Side-chain swaps in a nanobody against an ArsR/SmtB transcription factor

The target is an ArsR/SmtB family transcription factor from Demequina, possibly just one domain of it.

Target sequence: MDSPLTALAALAHPVRFAMIDWLVPGGTHAGDLSLSAQAAFGISPARASQHLGVLARAELVDHRPDGTWRWYSINDGGGESVAAWLAEVGLSGRGAGR

Starting nanobody, numbered sequentially along the chain: QVQLQESGGGLVQAGGSLRLSCAKSGRTSNIFMMGWFRQAPGKEREFVAAILWREGAANYADSVKGRFTILRDKGMNTAYLQMNSLEPEDTAVYYCAAWREGSSGLDFRQFWGQGTQVTVSS

Predicted complex (target, then binder):
Amino acid sequence: MDSPLTALAALAHPVRFAMIDWLVPGGTHAGDLSLSAQAAFGISPARASQHLGVLARAELVDHRPDGTWRWYSINDGGGESVAAWLAEVGLSGRGAGR
Amino acid sequence: QVQLQESGGGLVQAGGSLRLSCAKSGRTSNIFMMGWFRQAPGKEREFVAAILWREGAANYADSVKGRFTILRDKGMNTAYLQMNSLEPEDTAVYYCAAWREGSSGLDFRQFWGQGTQVTVSS
């Protein structure tokens, strides 16, 4: 299910937007993302985990076991439905995004 | 590329106070936030406090609100954690952290200090 609305809804939160930005240089462990979100937004560890779950269910991030840890990274294709929709409705200016 | 040096830890009696310092050096121009985490033996590292470097706004863990204050001095490139009304449960290694803003050509990144021990005796 590649609904642009699902991806947009998952991105439409300051914490989740920041988590995506933080993953741009490369993946990291869930604990690192959680500690950063707690510091930047003053949220609990449980709330930080919930935000990661929203991103994962929307397939914006991939995650895998790494020993006792969980590694998160950008799903390279996760934004394609949004990019296509923006191009279709004329909001991208140059077609599907880069 | 960013170095963090903590100081100010030590042994203090319950009810007492300590002030931790963390000086940043190196390429610090894009550091947008500094903060403190702590780790007690057998426990995971937990958030304590953080401050936005330019704005001065702060966030605190519930367990330290009203007792701890985070401050920064831009001229000294230093963040401070004033810890009052200390309890034995505050005993931990305290780690300074700094966050570099991600932007065009620069990666978002966390930097960590080596930690300073705080021990609160009853």

Every structure here, and every gain or loss in affinity, is a computational estimate rather than a measurement.

1. What do Met33Glu in CDR1, Ala50Gly in CDR2 and Phe108Tyr in CDR3 do to the starting nanobody? Prediction: affinity falls sharply, and no reliable pose emerges. Originally, Met33 rests on the target's Ala39 and Ala40, Ala50 on its Ala39, and Phe108 on its Trp22. Adding a charge and removing a methyl group beside those alanines may spoil a nonpolar fit. The swaps are dropped.

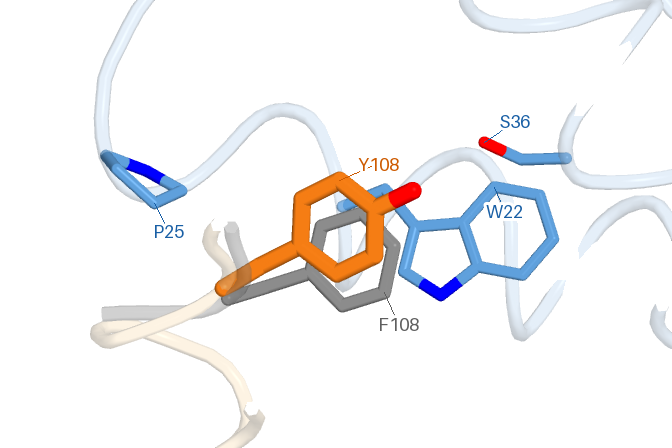
Phe108Tyr overlaid on the earlier pose near target Trp22, Pro25 and Ser36, with the old side chain gray, the new one orange and target residues blue. These views use one predicted model apiece and draw its polar contacts as dashes; the text goes by what most predictions agree on, which may be fewer bonds.

2. How does the nanobody take Met33Tyr, Asn59Ala and Asp107Ile? Prediction: the set is computed to be very unfavorable, leaving the pose uncertain. In the starting design, CDR2's Asn59 hydrogen-bonds to the target backbone at Ala39 and Ala40 and touches Gly42, while CDR3's Asp107 lies against target Pro25. An alanine side chain cannot make those bonds, which is one plausible cause.

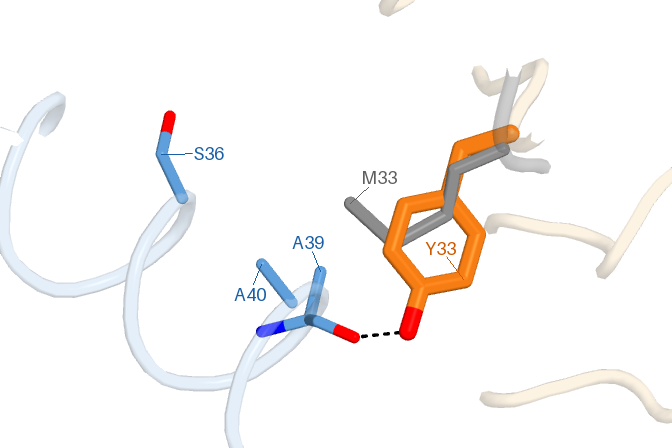
Met33Tyr beside target Ser36, Ala39 and Ala40.

3. What about larger side chains, with Ala50Val, Asn59Trp and Asp107Tyr? Prediction: affinity decreases steeply, with no dependable placement on the target. Binder positions 50 and 59 both meet target Ala39, so enlarging them together could crowd that spot.

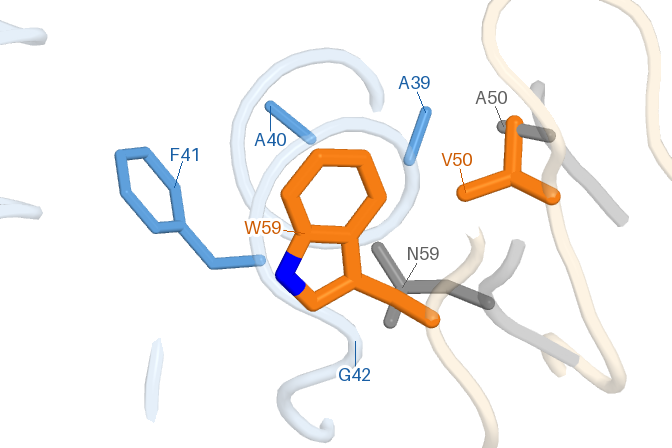
Asn59Trp and Ala50Val near target Ala39, Ala40, Phe41 and Gly42.

4. Do Asn59Asp, Asp107Gly and Phe108Trp help? Prediction: they are computed to be strongly unfavorable, and the pose is unresolved. Aspartate matches asparagine in shape but lacks its hydrogen-bond donor, so it may pair poorly with the target backbone. The two CDR3 swaps cannot be judged separately.

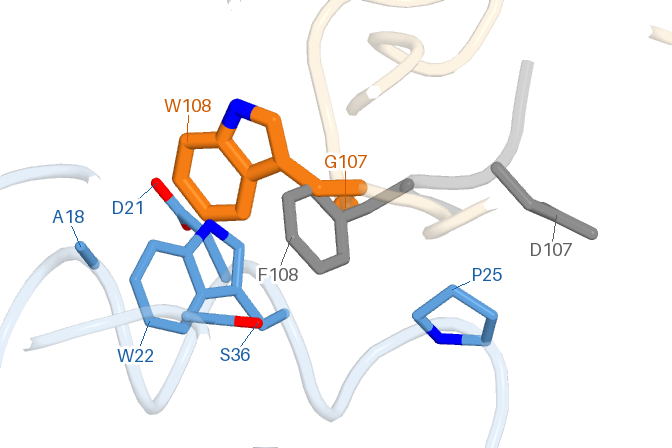
Phe108Trp and Asp107Gly overlaid on the earlier pose, near target Trp22, Pro25 and Ser36.

5. What comes of Met33Tyr, Asn59Gln and Phe108Tyr? Prediction: a large fall in affinity, again without a trustworthy pose. Glutamine keeps the amide but holds it one carbon farther out, perhaps missing the backbone of target Ala39 and Ala40. Both tyrosines have also appeared in losing variants, so the blame is unclear.

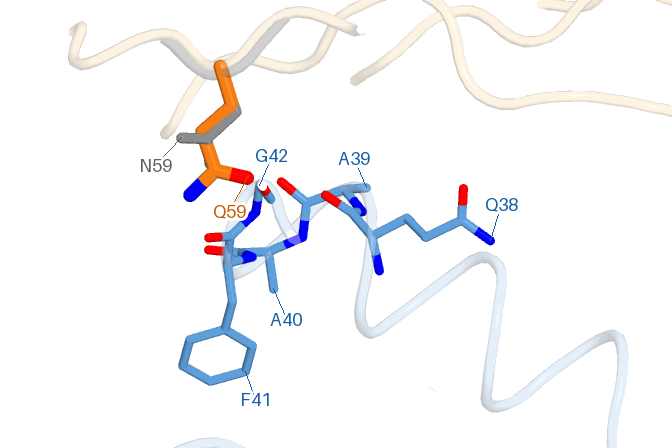
Asn59Gln overlaid on the earlier pose, beside target Gln38 through Gly42.

6. How do Asn59Tyr, Asp107Asn and Phe108Met fare? Prediction: affinity decreases greatly, and the complex cannot be modelled with confidence. The binder gives up both the short amide facing target Ala39 and the ring against target Trp22, and either loss might matter.

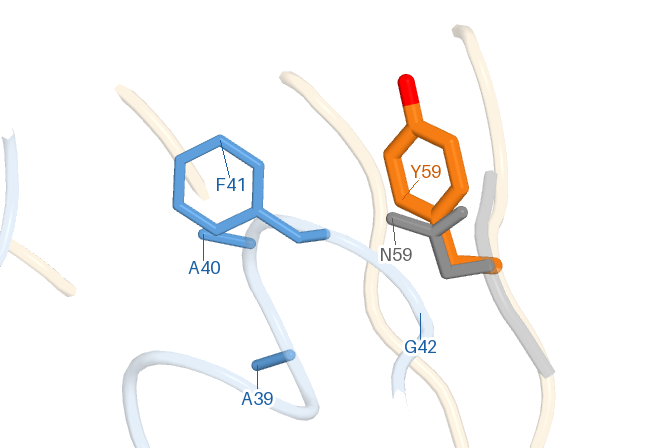
Asn59Tyr overlaid on the earlier pose, beside target Ala39 through Gly42.

7. What if the charges are rearranged with Asn59Arg, Asp107Val and Phe108Glu? Prediction: this is computed to be highly unfavorable, with no clear pose. Glutamate is probably a poor substitute for phenylalanine against the target's Trp22 ring, and arginine is far longer than the asparagine it replaces.

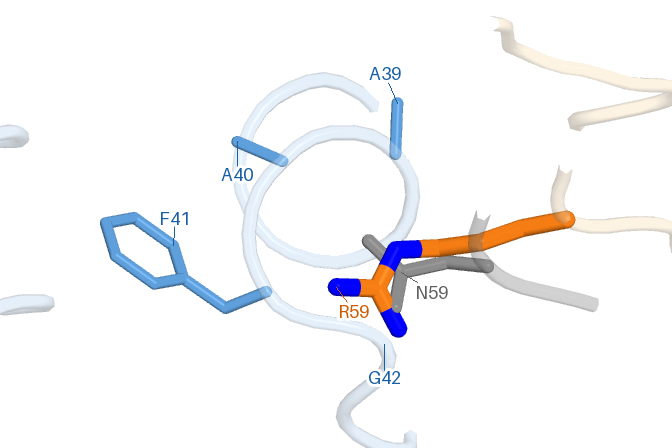
Asn59Arg near target Ala39, Ala40, Phe41 and Gly42.

8. What happens with just Asn59Asp and Asp107Arg? Prediction: affinity falls a long way, and the pose is again in doubt. The binder's Phe108 is untouched, so keeping its ring is not enough. Losing the amide at 59 or reversing the charge beside target Pro25 could be responsible.

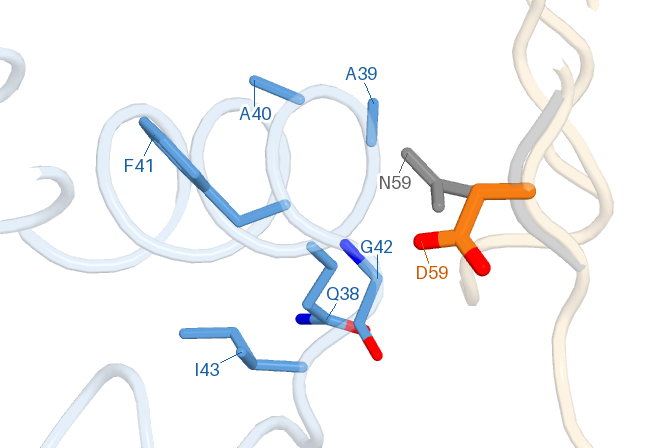
Asn59Asp overlaid on the earlier pose, beside target Gln38 through Ile43.

9. Do the flexible side chains of Asn59Arg, Asp107Met and Phe108Met suit the target? Prediction: affinity decreases markedly, with no credible pose. Every variant lacking the binder's Asn59 has fared badly, which suggests its backbone bonds matter, although other swaps always came along. The starting nanobody remains the best design so far.

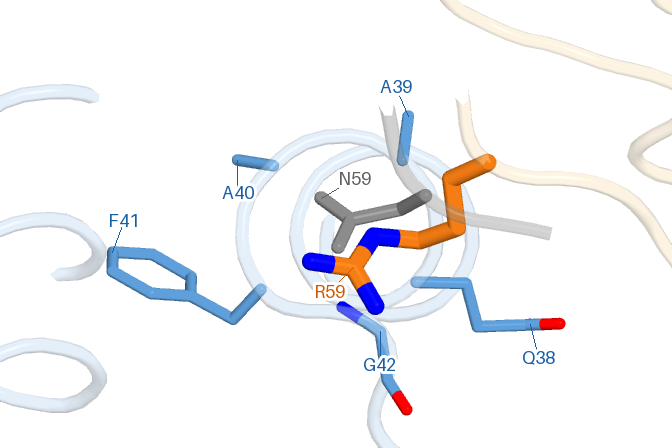
Asn59Arg beside target Gln38 through Gly42.

10. What follows from Asp107Gly, Phe108Ile and Gln110Val, all in CDR3? Prediction: affinity rises substantially. The pose shifts, and the loop makes new backbone contacts. Gly107, replacing a side chain that lay on target Pro25, bonds backbone to backbone with target Gly26 and Gly27. Ile108 still packs on target Trp22 and adds backbone hydrogen bonds to Trp22 and Thr28. Val110 trades a hydrogen bond to target Ser36 for packing against Asp32.

Nearby, the binder's Gly105 and Leu106 bond to the backbone of target Pro25, and Leu106 reaches target Trp71, while Phe47 and Asn59 lose touch with target Gln38 and Gly42, respectively. Smaller side chains may let the loop lie closer, but glycine at 107 did not rescue round 4, and no swap earns sole credit. All three are carried forward.

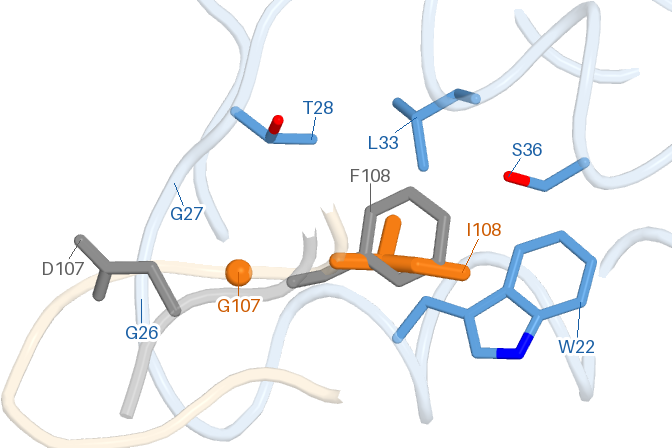
Phe108Ile and Asp107Gly near target Trp22, Gly26, Gly27 and Thr28, with the old binder overlaid on the new pose.

11. How does this design respond to Asn59Lys plus Ser103Thr and Ser104Thr in CDR3? Prediction: affinity falls heavily. Lys59 leans on target Ala40 but loses asparagine's hydrogen bond to the Ala39 backbone. The threonines only graze target Pro25, as the serines did, and the binder's Leu106 loses its backbone bond to that proline. The lost bonds plausibly explain the drop, and the swaps are discarded.

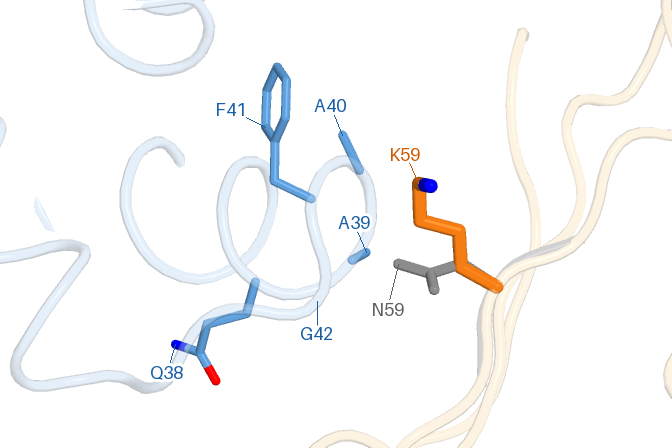
Asn59Lys beside target Gln38 through Gly42.

12. What is the effect of Leu52Tyr in CDR2 with Leu106Ser in CDR3? Prediction: the pair is computed to be favorable. Leu52 had no steady target contact, and Tyr52 just brushes target Ala40. Ser106 keeps the backbone bond to target Pro25 but gives up leucine's packing on Trp71, and the framework's Phe47 regains target Gln38. These modest shifts do not clearly explain the gain. Both swaps join the best design so far.

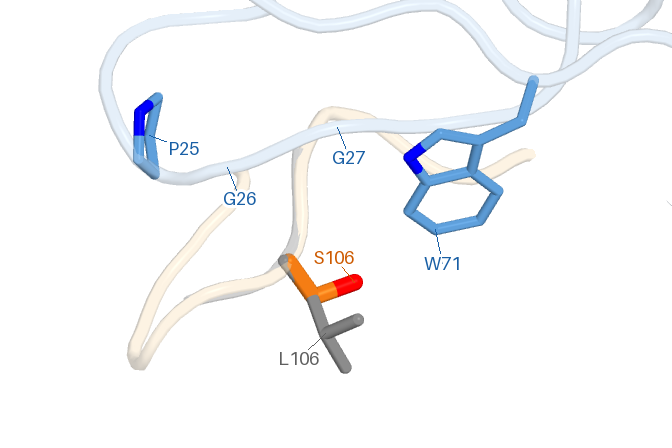
Leu106Ser near target Pro25, Gly26, Gly27 and Trp71.

13. Where do Phe32Tyr in CDR1 and Trp99Val and Glu101Met in CDR3 lead? Prediction: affinity increases. Tyr32 and Met101 both pack on target Trp22, where their predecessors had no steady target contact. Val99 only skims target Ser36 and Ala39, giving up tryptophan's packing on both and its hydrogen bond to Ser36.

Elsewhere, the binder's Tyr52 gains a hydrogen bond to the target's Ala40 backbone, Met33 packs on Ala40, and Phe47 reaches target Gly42. Binder residues 106, 107 and 108 lose backbone bonds to target Pro25, Gly26 and Trp22, respectively. Fuller coverage of the Trp22 ring and Ala40 may outweigh those losses. All three swaps are kept.

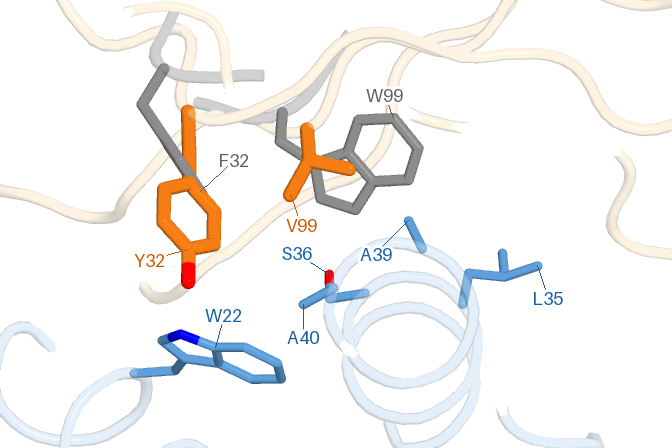
Trp99Val and Phe32Tyr near target Trp22, Ser36, Ala39 and Ala40.

14. What do Ser106Tyr and Ile108Val do in CDR3? Prediction: affinity decreases sharply. Like serine, Tyr106 makes only glancing contact with target Pro25, Gly26 and Gly27. Val108 keeps isoleucine's packing on target Trp22 and Ser36 and its backbone bond to Thr28, and even restores one to Trp22. The contacts do not account for the loss, and neither swap is kept.

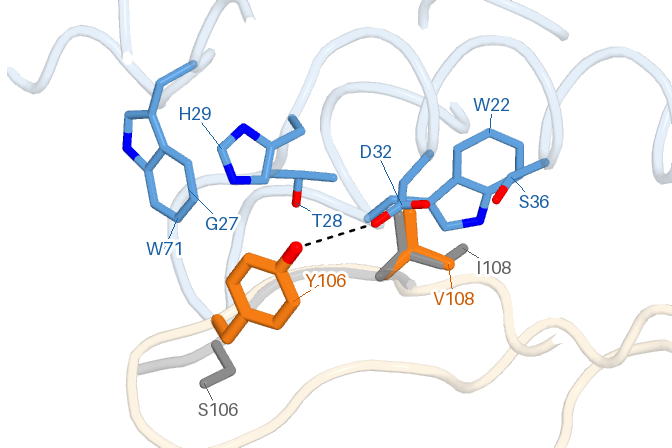
Ile108Val and Ser106Tyr near target Trp22, Gly27, Thr28, Ser36 and Trp71.

15. How about Ala50Thr and Tyr52Val in CDR2, with Arg109Tyr in CDR3? Prediction: the trio is computed to be very unfavorable, and no convincing pose is found. Valine cannot supply tyrosine's hydrogen bond to target Ala40, and threonine may fit Ala39 less well than alanine does. The binder's Arg109 had only a light touch on target Asp32.

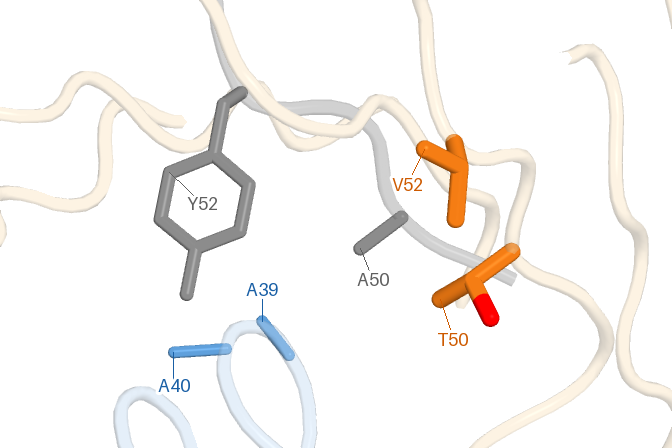
Ala50Thr and Tyr52Val beside target Ala39 and Ala40.

16. What results from Ser106Gly, Gly107Arg and Arg109Gln? Prediction: a steep fall in affinity, with the pose unsettled. In the best design so far, Gly107 bonds backbone to backbone with target Gly27, while Ser106 and Arg109 contribute little contact. So close an approach may leave no room for arginine.

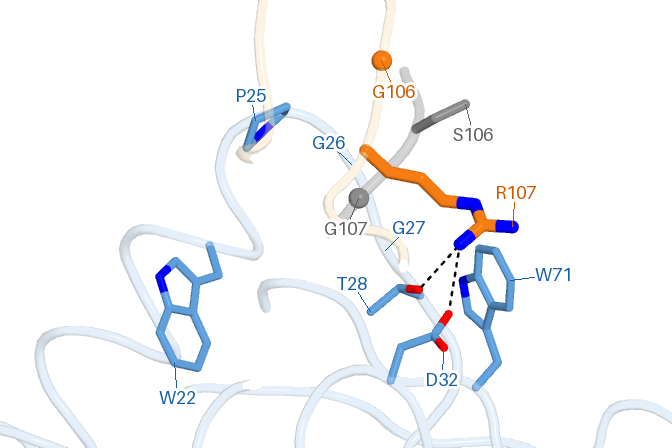
Gly107Arg and Ser106Gly near target Trp22, Pro25, Gly26 and Gly27.

17. What if Tyr52Leu restores the original residue, alongside Gly107Thr? Prediction: affinity decreases greatly, and the pose is unreliable. Leucine forfeits the hydrogen bond to target Ala40, but earlier designs held a pose with it. That points tentatively to threonine's branched side chain disturbing the approach to target Gly27.

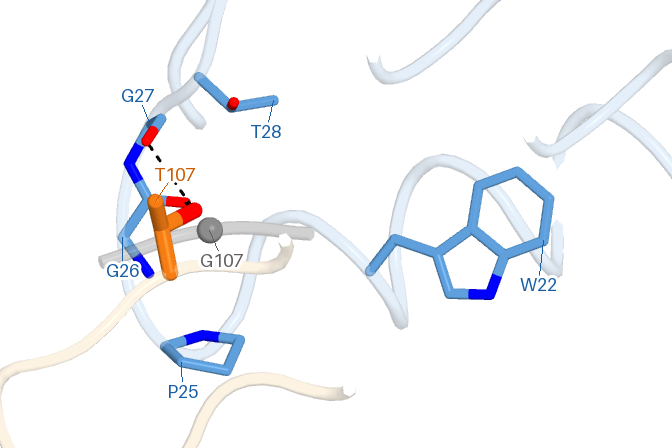
Gly107Thr beside target Trp22 and Pro25 through Thr28.

18. How do the rings of Ser106His and Gly107Tyr fit? Prediction: they are computed to be strongly unfavorable, with no firm pose. Both add bulk facing the target's Pro25–Gly27 loop. As in the previous two rounds, losing the binder's glycine is a likely cause, though it is never tested alone.

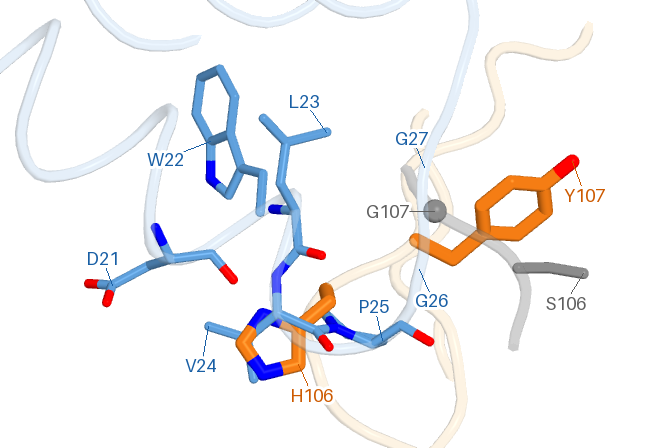
Gly107Tyr and Ser106His overlaid on the earlier pose, near target Asp21 through Gly27.

The best design overall comes from round 13 and carries Phe32Tyr, Leu52Tyr, Trp99Val, Glu101Met, Leu106Ser, Asp107Gly, Phe108Ile and Gln110Val. Its predicted affinity is far above the starting nanobody's, and its interface is modelled with confidence.

Final sequence: QVQLQESGGGLVQAGGSLRLSCAKSGRTSNIYMMGWFRQAPGKEREFVAAIYWREGAANYADSVKGRFTILRDKGMNTAYLQMNSLEPEDTAVYYCAAVRMGSSGSGIRVFWGQGTQVTVSS

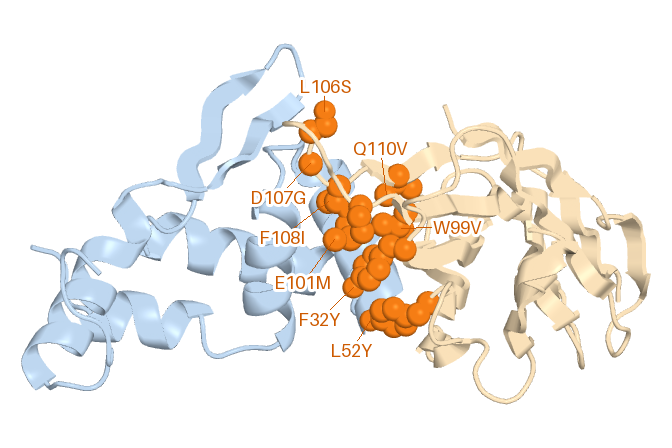
The whole final complex, with the target pale blue, the binder pale orange and side chains that differ from the start as orange spheres.

The predictions favor hydrophobic cover for the target's Trp22, supplied here by the binder's Tyr32, Met101 and Ile108. Along the target's Leu35–Ala40 helix, they favor nonpolar packing from Met33, Phe37, Phe47, Ala50, Val110 and Trp112, with side chains at 52 and 59 that can hydrogen-bond to the backbone at the helix's end, as tyrosine and asparagine do. Against the target's Pro25–Thr28 loop, they favor a close-lying CDR3 that bonds through its backbone at Gly105, Gly107 and Ile108.

They argue against replacing the binder's Asn59, changing Met33 or Ala50, putting rings at 106, or adding a side chain at 107 once the loop lies against the target. Since every round combines swaps, these preferences are inferences from groups of changes.